# Reading a minibinder interface, change by change

The starting design is a 65-residue helical minibinder, and its target is a regulatory protein from Lysinibacillus.

Target sequence: MSSNYVNRYLISFNTYMLQPIQHNTKIFTHVIDKHNELIVTRKPLHVLRKSCLSLGTTYEAAKQSAKLFFGNQHKLPIVVAFDYGYPCIFLPTYSPNSIHNIWIGLHAITNIIPTKTGCIITLKNDKEIELPIQYASISKQFVNASMLYKHYMNERKQLSQDAPYHPPF

Starting design: MSELIERLREIKEAVRRKYANETGEEARFGRLAELYIDHLIEKVAKGEKVSLRRVEKLADFFRPR

In silico complex, binder last:
Amino acid sequence: MSSNYVNRYLISFNTYMLQPIQHNTKIFTHVIDKHNELIVTRKPLHVLRKSCLSLGTTYEAAKQSAKLFFGNQHKLPIVVAFDYGYPCIFLPTYSPNSIHNIWIGLHAITNIIPTKTGCIITLKNDKEIELPIQYASISKQFVNASMLYKHYMNERKQLSQDAPYHPPF
Amino acid sequence: MSELIERLREIKEAVRRKYANETGEEARFGRLAELYIDHLIEKVAKGEKVSLRRVEKLADFFRPR
Repeated sequence: MSSNYVNRYLISFNTYMLQPIQHNTKIFTHVIDKHNELIVTRKPLHVLRKSCLSLGTTYEAAKQSAKLFFGNQHKLPIVVAFDYGYPCIFLPTYSPNSIHNIWIGLHAITNIIPTKTGCIITLKNDKEIELPIQYASISKQFVNASMLYKHYMNERKQLSQDAPYHPPF
Repeated sequence: MSELIERLREIKEAVRRKYANETGEEARFGRLAELYIDHLIEKVAKGEKVSLRRVEKLADFFRPR
């Protein structure tokens, strides 16, 4: 079973998880996608940053927006893009600067179960990922990402309610 | 200390009421939100610091309409 190696990958609602993997002296990204799994020859934060740029924002702007909503925190959910007005949000499992940080799409999570040593996250494709992160910590990240999602969905509703018609964009 | 725990309990009750009749993804969100608040209550009970700004944000977010 050979891995597909690519040097670019664009995050979408088909993207479920970005996992760091060690490759010699470098860190690459193992991507779990709706359709397949592949390896990007860039580290997870790089993949996230490039995706933000390609989709009309920056990682720094998305992080600042999350900070305005939540205040200063080391682990903040990031809106990578808006697709048809729906925010595509990725939540971290560790600090973004950690070599262990896994980014998980909010849309991809179907279940979270506590274990003795951490938690198990079930993805939309029925993959189960066991993490050594406490259930309370993952629950916090899921709640934060969900609150941010609900926040933007509520603002979208208010914007539509106040306008005589939807903008063409 | 007792005031903060009582406030957190009020927020938990607001979450419970808001999601009481939900199913699927909304019920899961409500359940996980209650568990997170329980975690905060435990931290306060142990004498650990919990951000008042964080508690205020939760209270505002789950405030009944």

The binder sits on a largely helical surface of the target. From its second helix, Phe29, Leu32, Leu35, Tyr36 and His39 lie along the target's stretch from Tyr135 to Lys150. Nearby, binder Glu26 forms a salt bridge with Lys150, and Arg28 hydrogen-bonds to the backbone of Ile109 and Thr110. From the third helix, Leu58 and Phe61 rest against target Met147, while Arg54 hydrogen-bonds to Asn144 and Lys57 to the backbone of Phe69.

All structures and rankings here come from computation, and none reflects a measured affinity. Each trial makes a change to the template, the best design so far, and is compared with it.

## Trial 1: Arg28Asn

Arg28Asn ranks about level with the template, which stays as it is. The shorter side chain in helix 2 keeps a hydrogen bond to the backbone of target Thr110, loses the one to Ile109 and leans against Asn111. Binder Arg31 gains a backbone bond to target Ile112, while Glu26 loses its salt bridge. The gains and losses may offset each other.

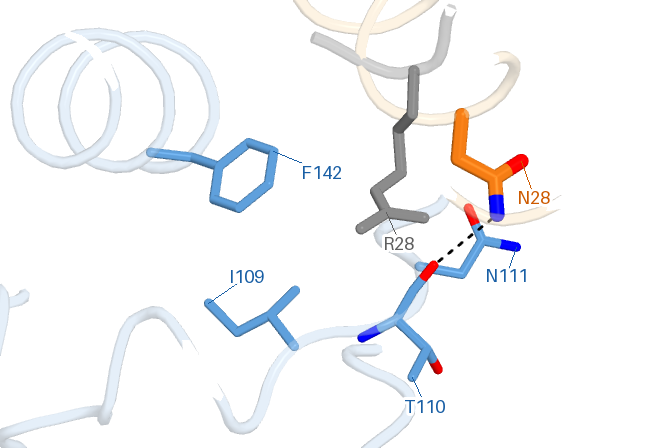
Arg28Asn near target Ile109, Thr110 and Asn111, with the old side chain in gray, the new one in orange and target residues in blue. Only one of the repeated predictions is pictured each time, with dashes for its possible hydrogen bonds; the text counts only contacts that most of the models share.

## Trial 2: Arg65Glu

Arg65Glu makes no appreciable difference in silico and is not kept. The binder's terminal arginine only grazes target Asn154, and glutamate finds no lasting partner. A position this peripheral apparently tolerates either charge.

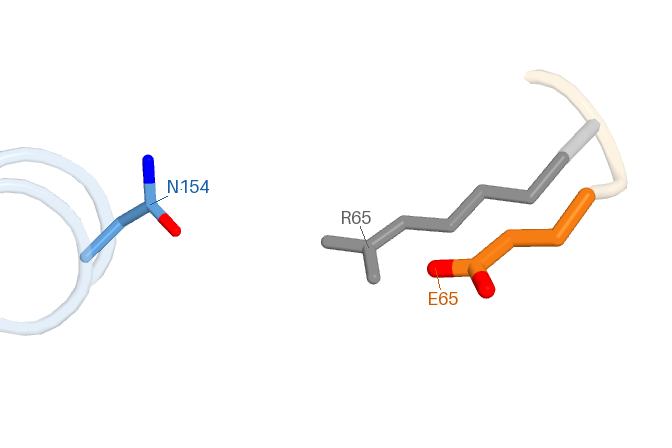
Arg65Glu beside target Asn154.

## Trial 3: Arg54His

Arg54His outperforms the template in silico and is carried forward. In helix 3, arginine's hydrogen bond to target Asn144 gives way to histidine lying against Lys140. Helix 2 also gains contacts: Phe29 with target Phe142, Tyr36 with Ser139, and His39 with Tyr135. A compact, mostly neutral ring may sit more comfortably near a lysine than a long cation does.

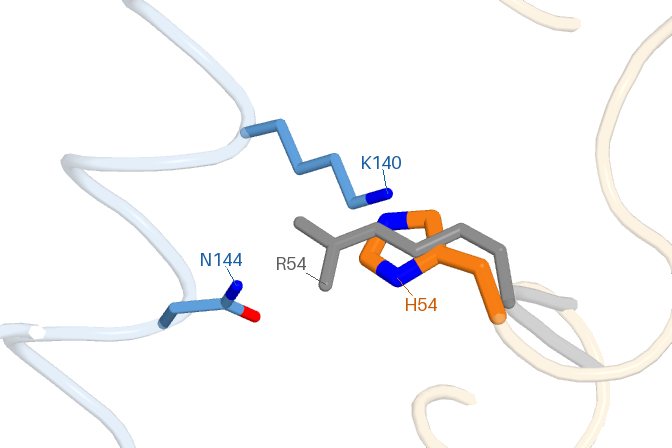
Arg54His with target Lys140 and Asn144, the old binder superimposed on the new pose.

## Trial 4: Leu32Gly

Leu32Gly ranks far lower and is discarded. In the template, this helix 2 leucine nestles against target Asn111 and Phe142; with glycine, the complex can no longer be modelled reliably. Glycine removes the hydrophobic side chain and also tends to loosen helices, so either effect could be responsible.

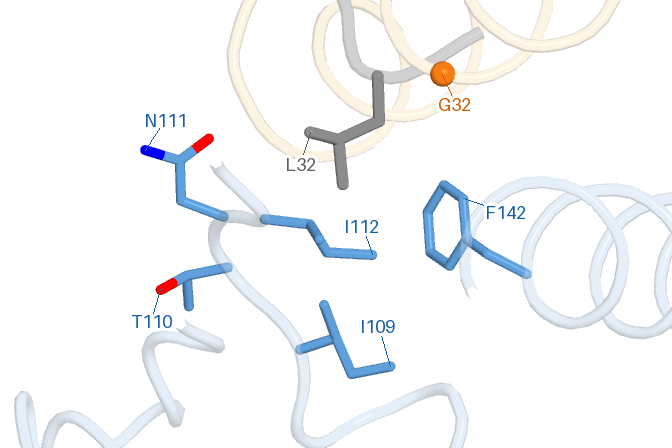
Leu32Gly by target residues Ile109 to Ile112 and Phe142.

## Trial 5: Leu35Asn

With Leu35Asn the ranking holds steady, and the template keeps leucine. Both side chains merely brush target Tyr135 from helix 2, suggesting that hydrophobic character contributes little here.

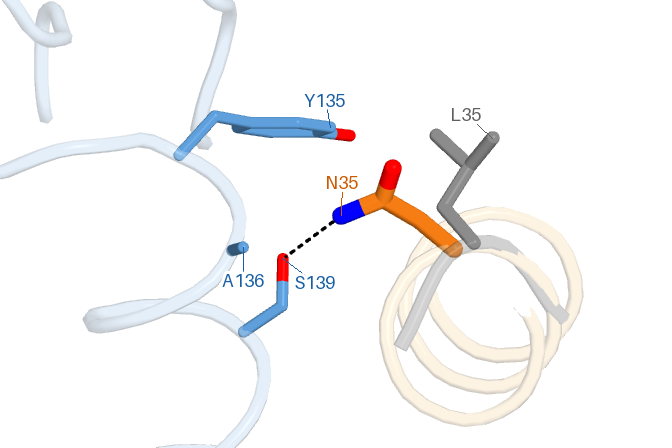
Leu35Asn near target Tyr135, Ala136 and Ser139, with the old binder overlaid on the new pose.

## Trial 6: Phe29His

Phe29His outperforms the template by a wide margin in silico and joins His54 in the design. Histidine keeps phenylalanine's contacts with target Phe142 and Ser146, leaves Lys150, and reaches Leu106 and Tyr149. Target Lys150 gains binder Lys18 as a neighbor and Glu22 as a salt-bridge partner. Binder Glu26 also meets Tyr149, although Arg31 loses a hydrogen bond to Asn111.

A smaller, more polar side chain plausibly suits this partly polar site in the middle of the interface and leaves Lys150 accessible to other binder residues.

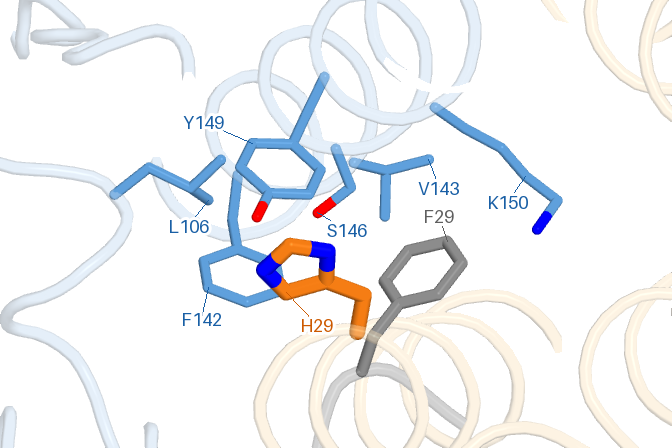
Phe29His among target Leu106, Phe142, Ser146, Tyr149 and Lys150.

## Trial 7: Phe61Glu

Phe61Glu underperforms in silico, so phenylalanine stays. Its ring extends from helix 3 to cover target Phe69 and Met147, whereas glutamate only skims Val143, Asn144 and Met147. Binder Lys57 also loses a hydrogen bond to the backbone of target Phe70. A carboxylate is probably poor cover for this greasy patch.

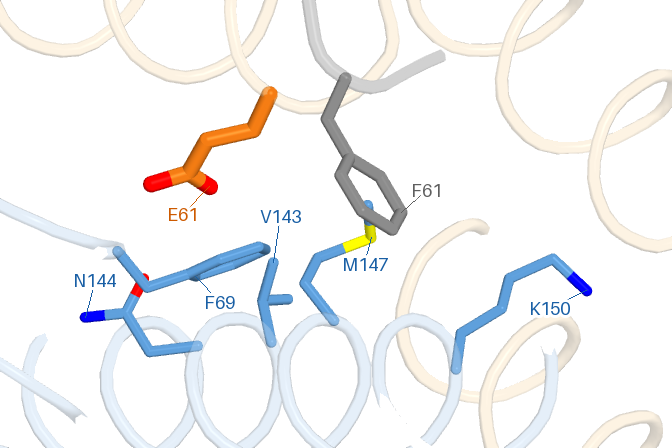
Phe61Glu with target Phe69, Val143, Asn144 and Met147.

## Trial 8: Glu22Lys

The charge reversal Glu22Lys falls far below the template and is dropped. Glutamate, in the loop before helix 2, pairs with target Lys150; lysine has no stable contact. The binder shifts, Lys18 and Tyr19 leave Lys150, and Glu25 loses its salt bridge to target Lys124. New contacts around target Thr110 to Ile112 do not make up the difference. Replacing attraction with repulsion is a likely cause.

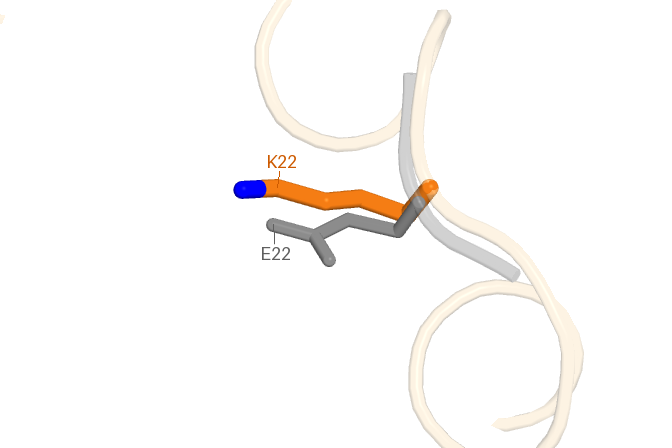
Glu22Lys with the old binder superimposed on the new pose and no target residue near enough to draw.

## Trial 9: Glu25Met

Glu25Met ties with the template, more or less, and is not adopted. Early in helix 2, a salt bridge to target Lys124 is exchanged for methionine packing against His107 and Tyr149. This position seems equally well served by a charge pair or a nonpolar contact.

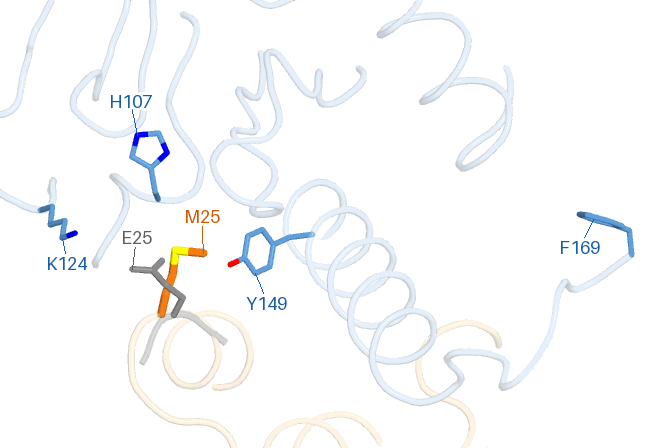
Glu25Met near target His107, Lys124 and Tyr149.

## Trial 10: Leu35Val

Leu35Val ranks much lower, leaving the template unchanged. Where leucine scarcely meets target Tyr135, valine presses against Tyr135, Ala136 and Ser139. But the binder moves: it gains contacts around target Thr110 to Ile112, while Lys18, Tyr19 and Glu22 all lose Lys150.

Since asparagine was tolerated on an earlier template, the loss of leucine itself is an unlikely explanation. Valine branches right beside the backbone, and that shape may alter how helix 2 sits. More local contact need not mean a better interface.

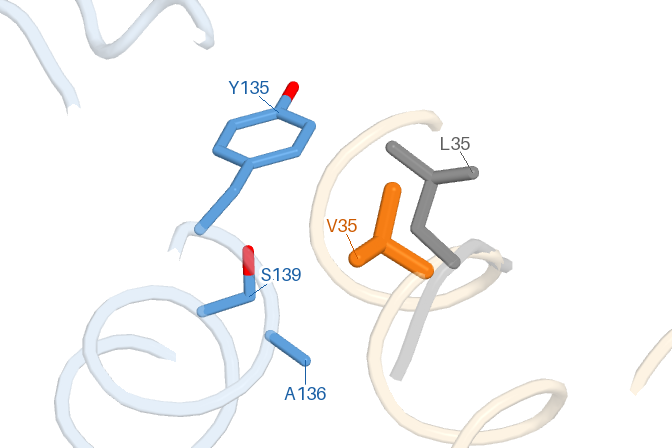
Leu35Val against target Tyr135, Ala136 and Ser139, with the old binder overlaid on the new pose.

## Trial 11: Glu26Ala

Glu26Ala underperforms heavily in silico and is set aside. From helix 2, glutamate lies against target Tyr149 and forms a salt bridge with Lys150. Alanine does neither, and the neighboring Glu25 loses its bridge to target Lys124. Both the reach and the charge of Glu26 may help hold this end of the helix in place.

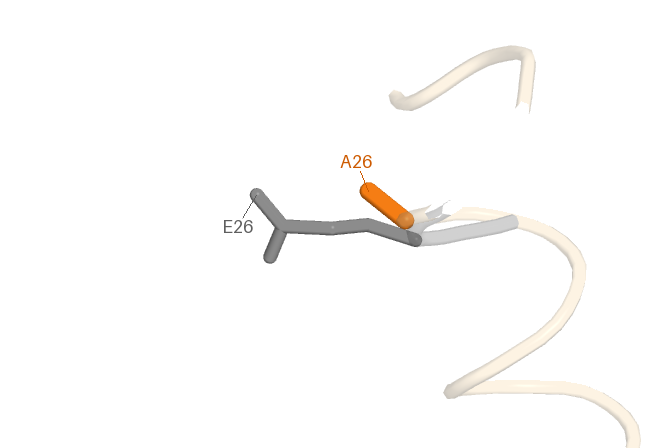
Glu26Ala, with no target residue close enough to be shown.

## Trial 12: Lys18Tyr

Lys18Tyr ranks higher and becomes the template, retaining His29 and His54. Both the old and new helix 1 side chains lie against target Lys150, and binder Tyr19 loses its contact there, so contacts alone do not explain the gain. Chemistry offers a possibility: tyrosine removes a positive charge next to Lys150 and supplies an aromatic face for it to rest on.

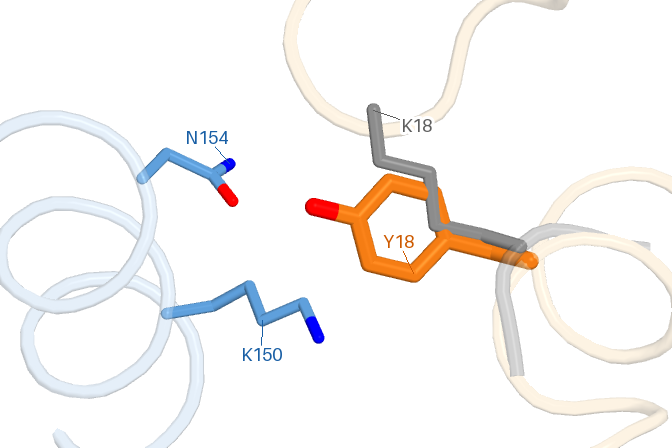
Lys18Tyr beside target Lys150 and Asn154.

## Trial 13: Glu10Ala

Glu10Ala leaves the ranking essentially where it was and is not retained. Neither residue at this helix 1 position makes lasting contact with the target, and both are comfortable in a helix.

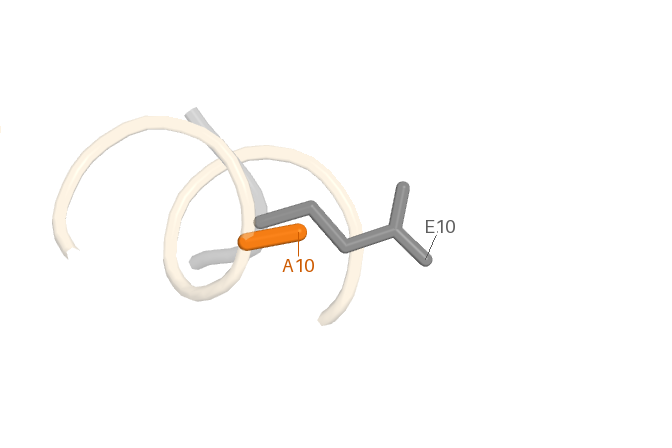
Glu10Ala, with no target residue within drawing range.

## Trial 14: Leu35Asn

Leu35Asn, now made on the template carrying Tyr18 and His29, again ranks about the same, and leucine remains. Contact with target Tyr135 is marginal before and after. Binder Arg31 picks up a hydrogen bond to target Asn111 without evident benefit.

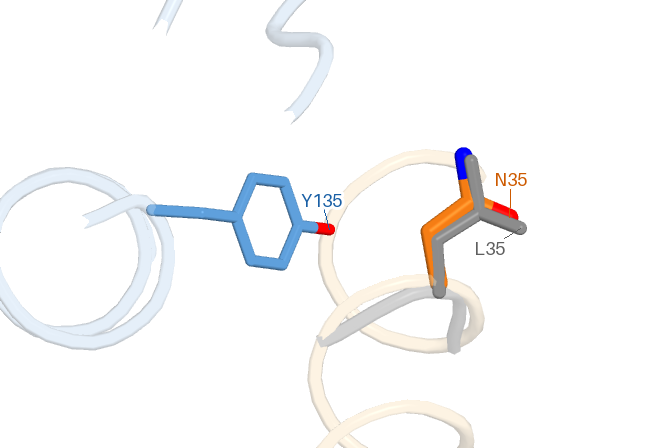
Leu35Asn next to target Tyr135.

## Trial 15: Ala33Phe

The template outperforms Ala33Phe in silico and is kept. Alanine in helix 2 just reaches target Val143. Phenylalanine contacts both Val143 and Met147, but binder Phe62 loses its own contact with Met147. The new ring seems to compete for space that helix 3 already uses.

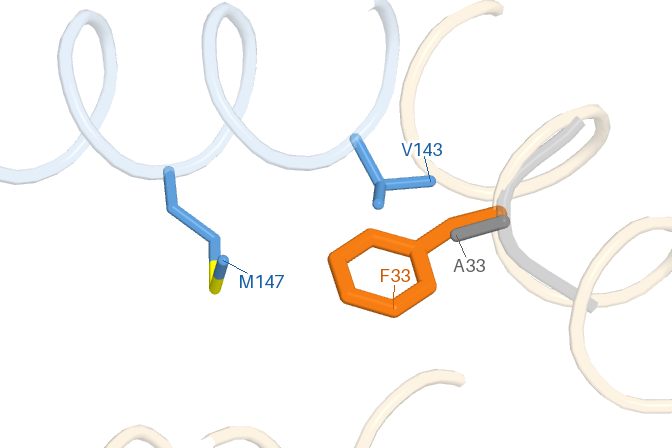
Ala33Phe facing target Val143 and Met147.

## Trial 16: Phe62Tyr

Phe62Tyr ranks alongside the template and does not replace it. Phenylalanine in helix 3 rests on target Met147, while tyrosine makes only glancing contact with Val143, Ser146 and Met147. The added hydroxyl appears tolerable but brings no clear advantage.

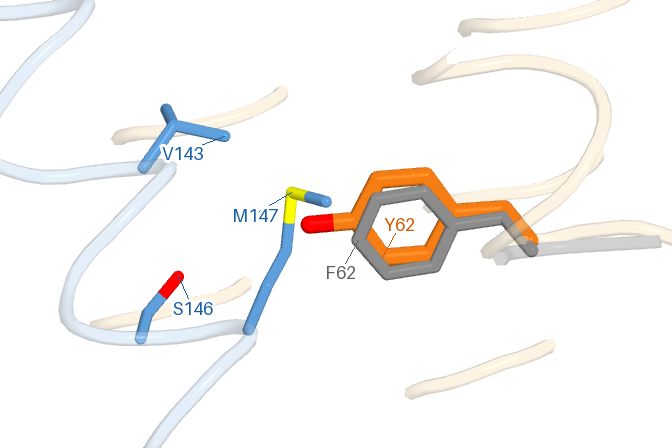
Phe62Tyr near target Val143, Ser146 and Met147.

## Trial 17: Ala33Leu

Ala33Leu drops far down the ranking and is rejected. Leucine turns alanine's light touch on target Val143 into packing against Phe142 and Val143, and binder Tyr19 regains Lys150. However, His29 loses target Ser146 and Tyr149, and Arg31 loses its hydrogen bond to the Thr110 backbone. As with phenylalanine, added bulk here seems to disturb neighboring contacts.

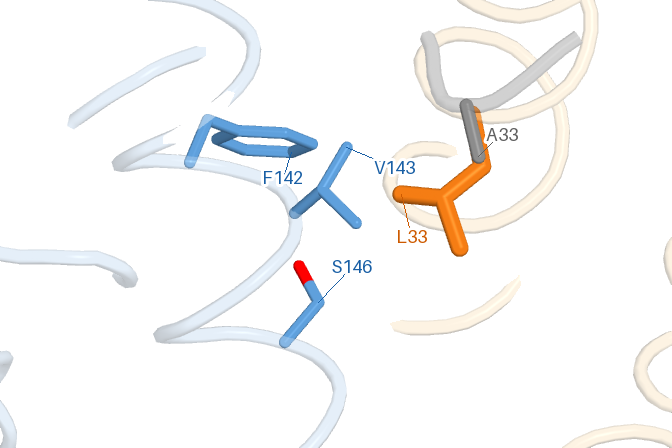
Ala33Leu with target Phe142, Val143 and Ser146.

## Trial 18: His39Met

His39Met performs on a par with the template in silico, so histidine stays. Both residues, late in helix 2, lie against target Tyr135 and Ala136, though with methionine, binder Tyr36 loses Ala136. Covering this surface seems to matter more than having a ring.

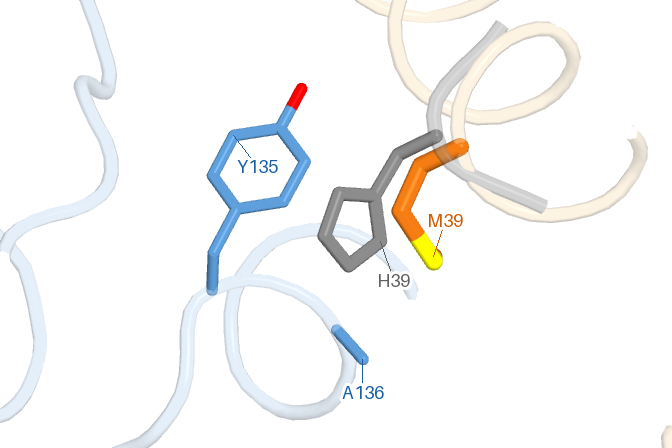
His39Met against target Tyr135 and Ala136.

## Trial 19: His29Gln

His29Gln neither rises nor falls appreciably, and the template stands. Glutamine keeps target Phe142 and Ser146 but gives up Leu106 and Tyr149. Meanwhile, binder Tyr19 and Glu26 gain packing against target Lys150, and Glu25 against His107. The result supports the idea that histidine's advantage over phenylalanine lies in modest size and polarity, which glutamine shares.

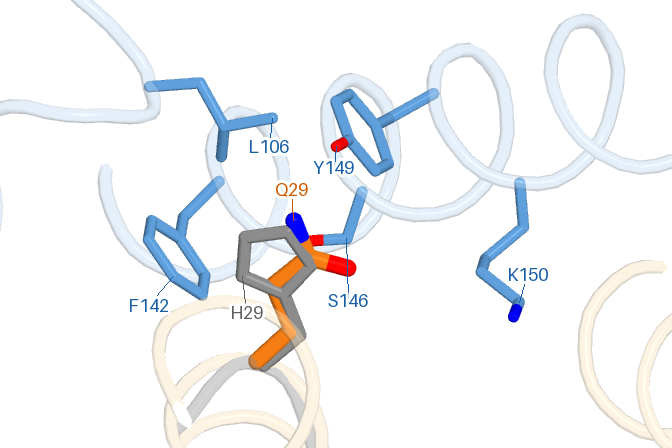
His29Gln among target Leu106, Phe142, Ser146, Tyr149 and Lys150.

## What this target asks of a binder

The best design overall is Lys18Tyr/Phe29His/Arg54His. It ranks far above the starting design, and its interface is predicted with confidence.

Final design: MSELIERLREIKEAVRRYYANETGEEARHGRLAELYIDHLIEKVAKGEKVSLRHVEKLADFFRPR

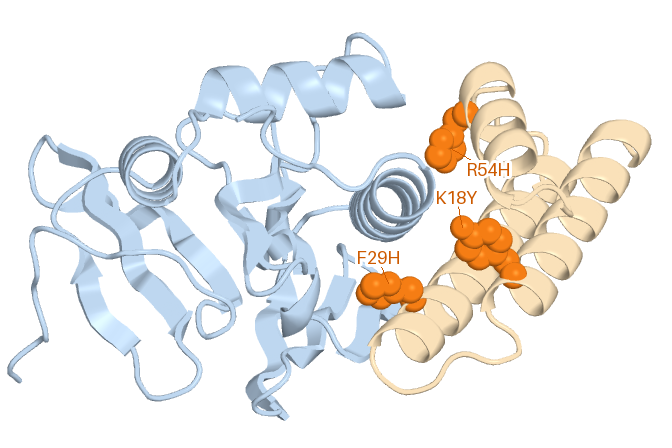
The whole final complex, with the target in pale blue, the binder in pale orange and the side chains that differ from the start as orange spheres.

Around target Lys150, the predictions favor glutamates at binder positions 22 and 26 and tyrosine over lysine at 18. In the middle of the interface, they favor a medium-sized polar residue, histidine or glutamine, at 29, leucine at 32 against target Phe142, and a small alanine at 33. On helix 3, they favor phenylalanine at 61 over the target's Phe69 and Met147, and histidine over arginine at 54 beside Lys140. Binder Tyr36 and Leu58 also contribute contacts, but their importance is untested.

Binder positions 10, 25, 28, 39, 62 and 65 each tolerate the one alternative tried, and 35 accepts asparagine. The predictions argue against a positive charge at 22, truncation at 26 or 32, bulk at 33, valine at 35 and a carboxylate at 61. Above all, they disfavor new local contacts that come at the expense of the arrangement around target Tyr149, Lys150 and Met147.